User: The target is copper-exporting P-type ATPase A from Candidatus Ornithobacterium hominis, and the binder is an antibody Fv.

Target: MTTKIYKINGMQCTGCADSIVENIKKIENVADANVDFDSKSMSITGSPDEEVIQKVVEGLGYSLQN

Starting design: VH: QVQLLQGGAGLLKPSETLSLTCAVYGGSVSDIIWSWIRQPPGKGLEWIGEIKLPEHTNYNPSLESRISISVDTSKNQVFLRVRFVTAADTAVYFCSGRTFDYETYTLIFIWGQGTMVTVSS VL: DIVMTQSPLSLPVTPGEPASISCRSSQSLVDSNGRSDLVWYLQKPGQAPHLLIYLTSDRASGVPGRFSGSGSGTDFTLKISRVEVEDVGVYYCMQRSPNSLTFGQGTKLEIK

Predicted complex (target, then binder):
Amino acid sequence: MTTKIYKINGMQCTGCADSIVENIKKIENVADANVDFDSKSMSITGSPDEEVIQKVVEGLGYSLQN
Amino acid sequence: QVQLLQGGAGLLKPSETLSLTCAVYGGSVSDIIWSWIRQPPGKGLEWIGEIKLPEHTNYNPSLESRISISVDTSKNQVFLRVRFVTAADTAVYFCSGRTFDYETYTLIFIWGQGTMVTVSS
Amino acid sequence: DIVMTQSPLSLPVTPGEPASISCRSSQSLVDSNGRSDLVWYLQKPGQAPHLLIYLTSDRASGVPGRFSGSGSGTDFTLKISRVEVEDVGVYYCMQRSPNSLTFGQGTKLEIK
């Protein structure tokens, strides 16, 4: 399994981080996910579809940084 | 399916406070980004503000001093308050929600049918 | 604040012909995986807007294949390959960025 790191824009509270993790973990082929509020970064372990990650993050009102 | 029912008073006098509700069915308010949008008669759409999890609000800067948006999770309701209304606040007010659907892997956009609000002159 | 400018504002078309609506943002929109959070709505008289396109190019469920969206940066386009009478209404683009949600002015599509 591989772990990928993403930067998230628009996260302004620690509860936001928990919500992102909860929703990312619902994606097929996600083994684990963590969000660090201070660095605005998210780690995802597994093999999920990248477009689905974007849609989930955008659906929560945040965006992924290139 | 998430569905929205809007409520609240539709006729106001200047300086009164507009209070609108949006009741949510088939989903939790904690799973959705809620927006309020308004449309003056014959004109375009204007974003009022949004609320997203847990209690994070963004407001249109031109309205920020007069508005508040809140959620009551126990009643599954989203609220809009606009203080000190004038004739310029006459519009149809919509609540709208945005969420991700894990069965179809698509974004879902939901709109109420709107509440006509008239501020007398 | 991000201003969305639509053109044209009025679009008379003959049924069966293509139509194209432009939406330009005052700032480059944030772009993940090559697609900005740019939405197209159709609003028919007396109704709430209904979704056509999200994330620049994804068609919403039930939207006919004749509708397509494209663009990046500051320039975005909605195309209708063959206009039908049922397509009449006002089209709005909308951008969402983390601190801003703004609509274009609208494009009224009507049959000539």
């Amino acid at each position: 399994m591989t772990t990928k790191i993403y930067k998230i824009n628009g996260m302004q509270c620690t509860g936001c981080a928990d919500s992102i993790v909860e929703n990312i973990k619902k994606i097929e082929n996600v083994a684990d996910a963590n969000v660090d509020f201070d660095s605005k970064s998210m780690s995802i372990t597994g093999s999920p579809d990248e477009e689905v990650i974007q849609k989930v993050v955008e659906g929560l009102g945040y965006s992924l940084q290139n | 399916q998430v569905q929205l029912l809007q409520g609240g008073a539709g006729l106001l006098k200047p300086s009164e406070t507009l209070s609108l509700t949006c009741a949510v069915y088939g989903g939790s308010v904690s799973d959705i980004i809620w927006s309020w949008i308004r449309q003056p008669p014959g004109k375009g759409l204007e974003w009022i503000g949004e609320i997203k999890l847990p209690e994070h609000t963004n407001y249109n800067p031109s309205l920020e001093s007069r508005i508040s948006i809140s959620v009551d999770t126990s009643k599954n309701q989203v609220f809009l308050r606009v203080r000190f209304v004038t004739a310029a606040d006459t519009a149809v007010y919509f609540c709208s929600g945005r969420t991700f659907d894990y069965e179809t892997y698509t974004l879902i956009f939901i709109w109420g049918q709107g509440t006509m609000v008239t501020v007398s002159s | 604040d991000i201003v969305m400018t639509q053109s044209p504002l009025s679009l008379p078309v003959t049924p069966g012909e293509p139509a194209s609506i432009s939406c330009r943002s005052s700032q480059s929109l944030v772009d993940s995986n090559g697609r900005s959070d740019l939405v197209w709505y159709l609003q028919k008289p007396g109704q709430a807007p209904h979704l056509l396109i999200y994330l620049t190019s994804d068609r919403a469920s039930g939207v006919p294949g004749r509708f397509s969206g494209s663009g990046s940066g500051t320039d975005f386009t909605l195309k209708i390959s063959r206009v039908e009478v049922e397509d009449v209404g006002v089209y709005y683009c909308m951008q969402r960025s983390p601190n801003s949600l703004t609509f274009g002015q609208g494009t009224k599509l009507e049959i000539k």

How does this design sit on the target?

Reply: All structures and outcomes here are computed predictions, not measurements. Numbering is sequential along each chain.

Heavy-chain CDR3 lays F100, Y102, Y105 and L107 against the target's helices, around K26, V52, K55 and V56. Heavy-chain CDR2 meets target Q12, G61 and Y62. Light-chain CDR1 lies by target Q54, while light-chain R35 and D58 form salt bridges with target E51 and K55, respectively. This design is the template until a round improves on it.

User: Heavy-chain H56 rests on target Q12 and hydrogen-bonds to it. Say we make H56N: gain, loss or no real change?

Reply: No real change is predicted, so the template stays. Asparagine only grazes target Q12, suggesting that histidine's bond contributes little.

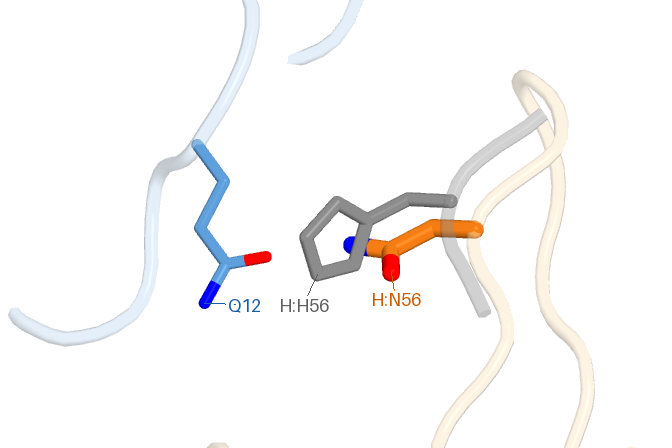
Heavy-chain H56N, with the old side chain gray, the new one orange and target Q12 blue. The close-ups each come from a single predicted structure, whose polar contacts are dashed; the text follows the consensus of the predictions, so the two can differ.

User: Light-chain D37, in CDR1, lies against target E58. Does D37E impair binding?

Reply: Yes, predicted binding is impaired. Glutamate still meets target E58, and its extra length may aggravate the repulsion. Heavy-chain R98 gains a bond to that residue's backbone, but heavy-chain I33 loses target G59.

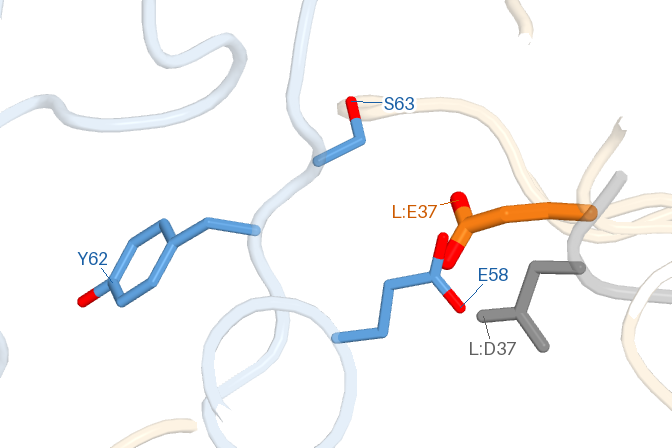
Light-chain D37E beside target E58, Y62 and S63.

User: Heavy-chain Y105 touches target V52 and hydrogen-bonds to the backbone of target E28. Does Y105E hurt?

Reply: No, it is predicted to help, and it joins the template. Glutamate keeps the contact with target V52 but loses the bond and puts a like charge near target E28. Light-chain R35 gains a hydrogen bond to target Q54, which light-chain N33 stops packing against. These contacts do not clearly explain the gain.

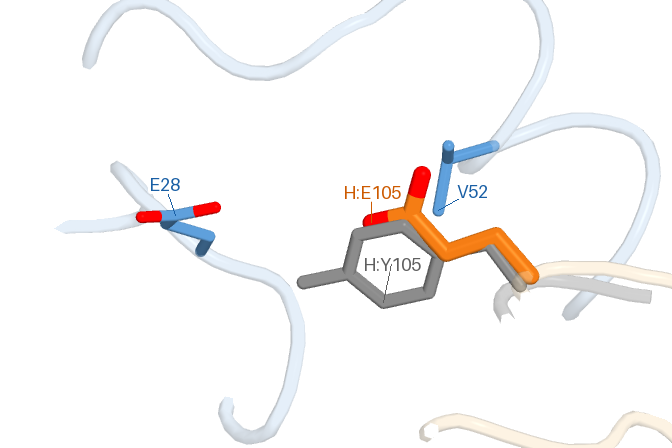
Heavy-chain Y105E beside target E28 and V52.

User: Heavy-chain F100 covers target V52, K55 and V56. Does F100L improve affinity?

Reply: No, predicted affinity drops sharply. The variant has no reliable placement on the target. Leucine is hydrophobic too, so this helical patch probably needs the broad, flat ring.

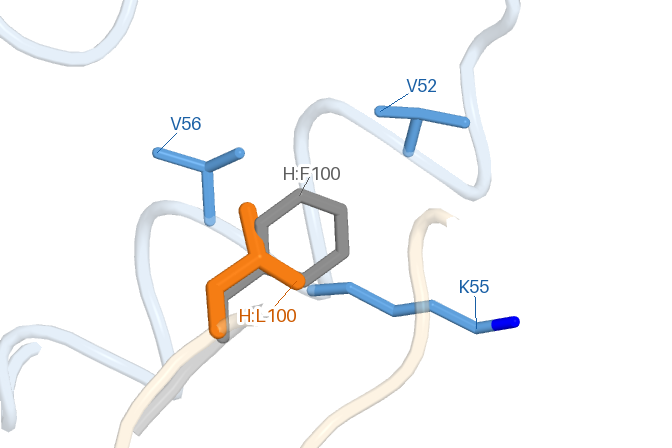
Heavy-chain F100L beside target V52, K55 and V56.

User: What would you expect from heavy-chain F100D, on that same patch?

Reply: Expect much weaker binding. Again the binding arrangement is uncertain. Aspartate also lacks the ring, and burying its charge against valines would probably be costly. The template keeps phenylalanine.

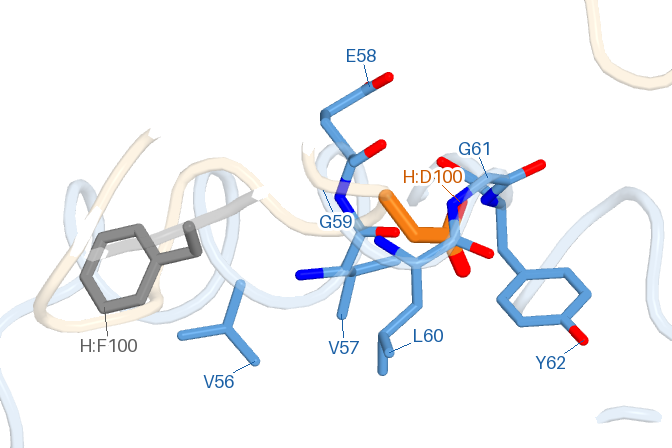
Heavy-chain F100D overlaid on the template's pose, with target V56 through Y62.

User: Heavy-chain I33 touches target G59, L60 and G61, while light-chain G34 has no lasting contact. Does the CDR1 pair heavy-chain I33V + light-chain G34R improve binding?

Reply: Yes, in the prediction, and both changes enter the template. Valine retains only target L60. Arginine lies along target Q54 and L64, while light-chain S32 and N33 lose their bonds to target Q54. The long side chain may cover surface that glycine cannot, but neither change is tested alone.

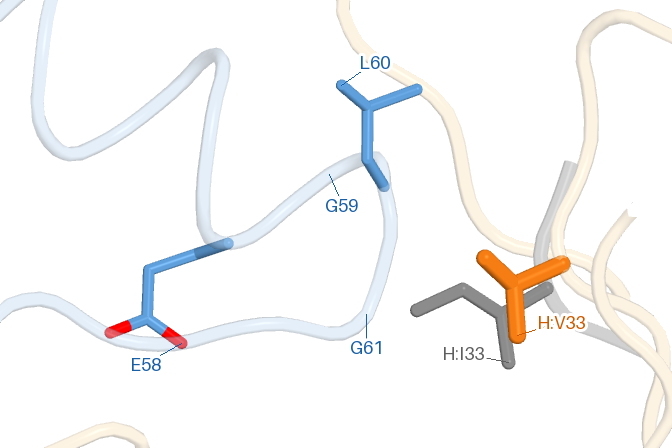
Heavy-chain I33V beside target E58, G59, L60 and G61.

User: Light-chain S32 now rests against target N66. Say we introduce S32T: gain, loss or no real change?

Reply: No real change is expected. Threonine only brushes this terminal residue, so its added methyl seems to offer nothing.

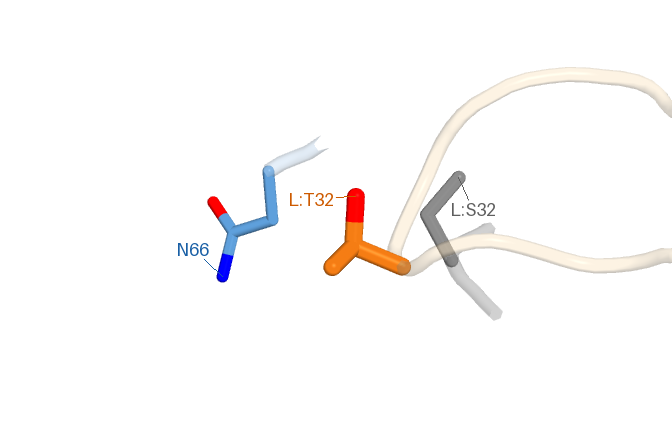
Light-chain S32T beside target N66.

User: Light-chain N99, in CDR3, hydrogen-bonds to target Q12. Does N99S impair binding?

Reply: No, predicted binding is left intact. The shorter serine makes no persistent contact, which suggests the bond is dispensable in this template.

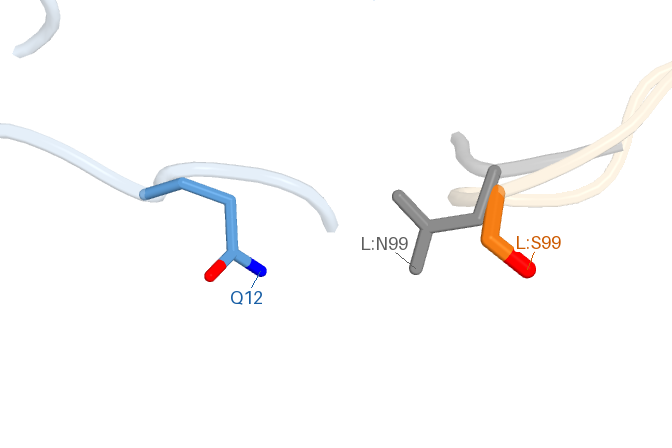
Light-chain N99S beside target Q12.

User: Back at light-chain S32, against target N66, does S32G hurt?

Reply: No, modelled binding is essentially unchanged. Glycine hardly reaches target N66. Since enlarging and removing the side chain are both tolerated, it probably matters little.

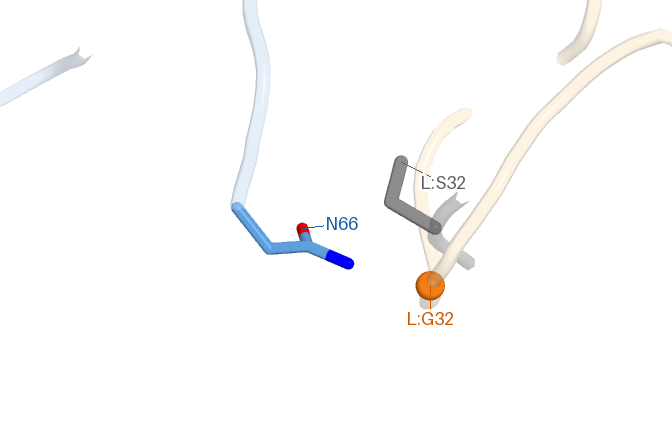
Light-chain S32G beside target N66.

User: Light-chain P98, in CDR3, sits against target N9 and G10. Does P98T improve affinity?

Reply: No, predicted affinity drops. Threonine touches the same residues, so the contacts do not explain the loss. Proline's rigidity may help shape the loop.

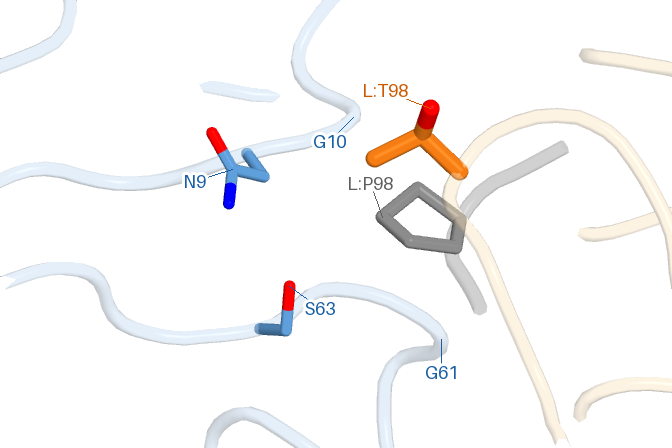
Light-chain P98T beside target N9, G10, G61 and S63.

User: Heavy-chain H56 still touches and bonds to target Q12. What would you expect from H56Q?

Reply: Expect stronger binding, and the change joins the template. Glutamine keeps those contacts, adds hydrogen bonds to the target backbone at G10 and Q12, and touches target C16. Heavy-chain N58 now bonds to target Q12, while light-chain N99 switches to the backbone of target G10. Glutamine is one methylene longer than asparagine, which probably lets its amide reach into this loop.

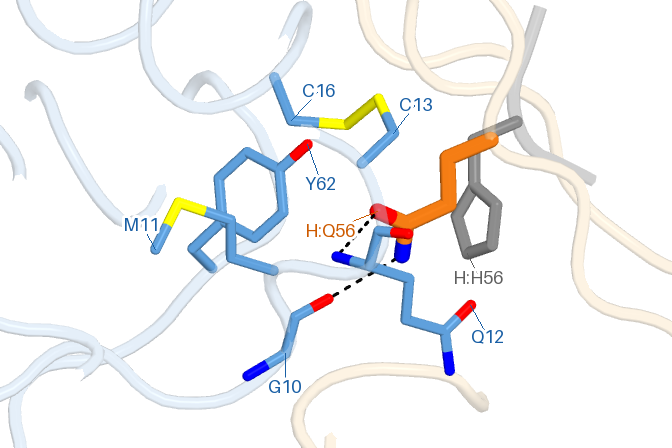
Heavy-chain H56Q beside target G10, M11, Q12, C13, C16 and Y62.

User: Heavy-chain L53, in CDR2, grazes target S19. Heavy-chain R98, in CDR3, touches target G59 and bonds to the backbone of target E58. Does L53H + R98M improve binding?

Reply: No, it is predicted to be roughly neutral. Histidine skims target C16, S19 and Y62, and methionine keeps target G59 without the bond. Light-chain P98 gains contact with target G10, while heavy-chain L107 and light-chain R96 and N99 lose interactions. The effects may be small or may cancel.

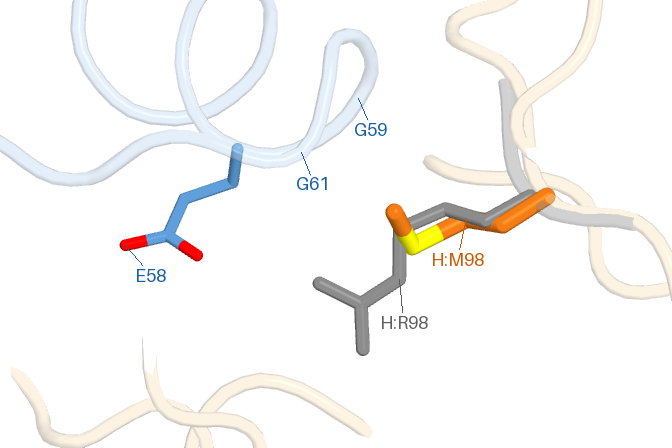
Heavy-chain R98M beside target E58, G59 and G61.

User: Heavy-chain R98 thus remains on target E58 and G59, and light-chain N99 bonds to target G10. Say we make heavy-chain R98W + light-chain N99G: gain, loss or no real change?

Reply: A predicted loss. Tryptophan preserves arginine's contacts, but glycine lets go of the target. Light-chain R96 and P98 shift their contacts, and heavy-chain K52 loses its bond to the backbone of target G61. Either the bulky ring or a looser light-chain loop could be responsible.

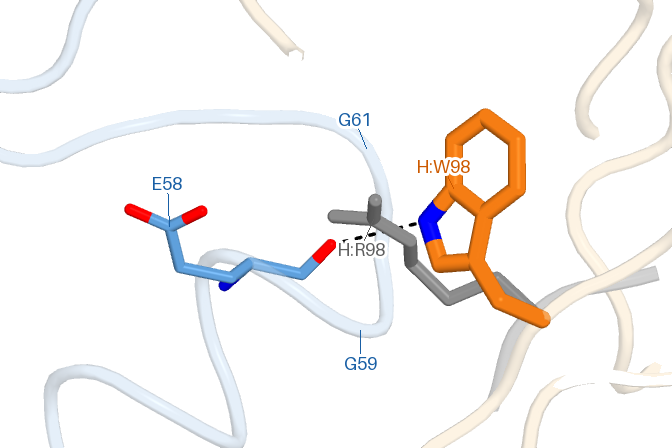
Heavy-chain R98W beside target E58, G59 and G61.

User: Heavy-chain Y102 hydrogen-bonds to target N23 and leans on target K26 and V56. Light-chain R35 pairs with target E51 and bonds through its backbone to target Q54. Does heavy-chain Y102F + light-chain R35K impair binding?

Reply: No, computed binding holds steady. Phenylalanine loses the hydrogen bonds but lies against target N23, K26 and V56. Lysine keeps the salt bridge and backbone bond, without arginine's closeness to positively charged target K55. The ring and the charge may be what count.

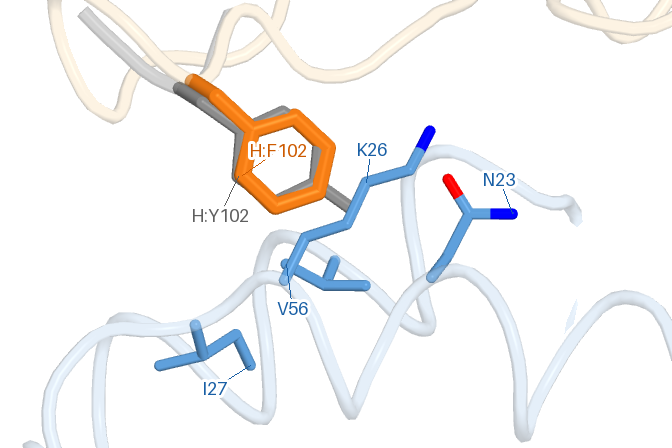
Heavy-chain Y102F beside target N23, K26, I27 and V56.

User: Light-chain D31, in CDR1, just brushes target N66. Does D31R hurt?

Reply: No, predicted binding is essentially unchanged. Arginine only skims target S63 and L64. Light-chain R34 gains a salt bridge with target E50 and trades its hydrogen bond to target N66 for packing. This edge position seems to accept either charge.

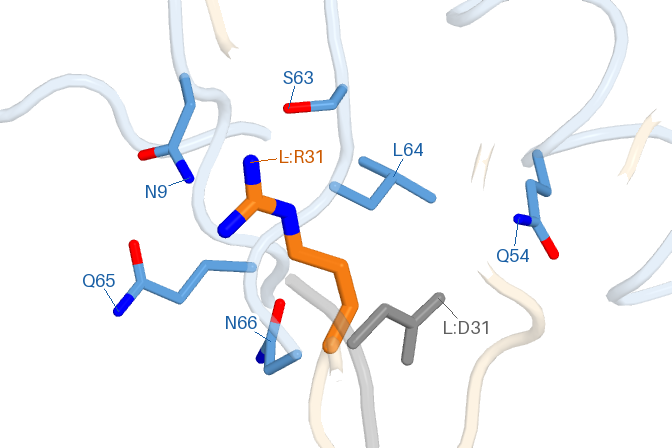
Light-chain D31R beside target N9, Q54 and S63 through N66.

User: Which design is best overall, and what does this target want?

Reply: The best carries heavy-chain I33V + H56Q + Y105E and light-chain G34R. It is predicted to bind far better than the starting design, with a confidently modelled interface.

Final design: VH: QVQLLQGGAGLLKPSETLSLTCAVYGGSVSDIVWSWIRQPPGKGLEWIGEIKLPEQTNYNPSLESRISISVDTSKNQVFLRVRFVTAADTAVYFCSGRTFDYETETLIFIWGQGTMVTVSS VL: DIVMTQSPLSLPVTPGEPASISCRSSQSLVDSNRRSDLVWYLQKPGQAPHLLIYLTSDRASGVPGRFSGSGSGTDFTLKISRVEVEDVGVYYCMQRSPNSLTFGQGTKLEIK

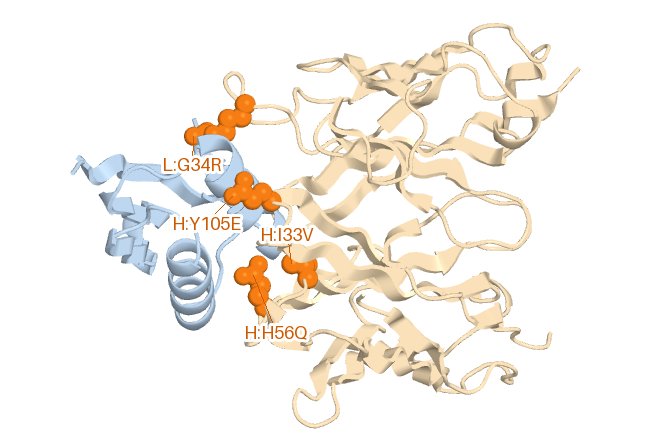
The final complex, with the target pale blue, the binder pale orange and side chains that differ from the start as orange spheres.

Above all, the predictions favor keeping the aromatic ring of heavy-chain F100 on target V52, K55 and V56. At heavy-chain 56, they favor glutamine, whose amide reaches the target backbone at G10 and Q12. They also favor glutamate at heavy-chain 105, for unclear reasons, and valine at heavy-chain 33 together with arginine at light-chain 34.

An aromatic at heavy-chain 102 and a positive charge at light-chain 35 appear to suit their sites, though only conservative changes are tried there. Heavy-chain K52 and light-chain D58 supply polar contacts whose importance is untested. Light-chain 31 and 32 look tolerant.

The predictions argue against a smaller or charged replacement for heavy-chain F100, a longer acid at light-chain 37 beside target E58, threonine in place of light-chain P98, and heavy-chain R98W combined with light-chain N99G.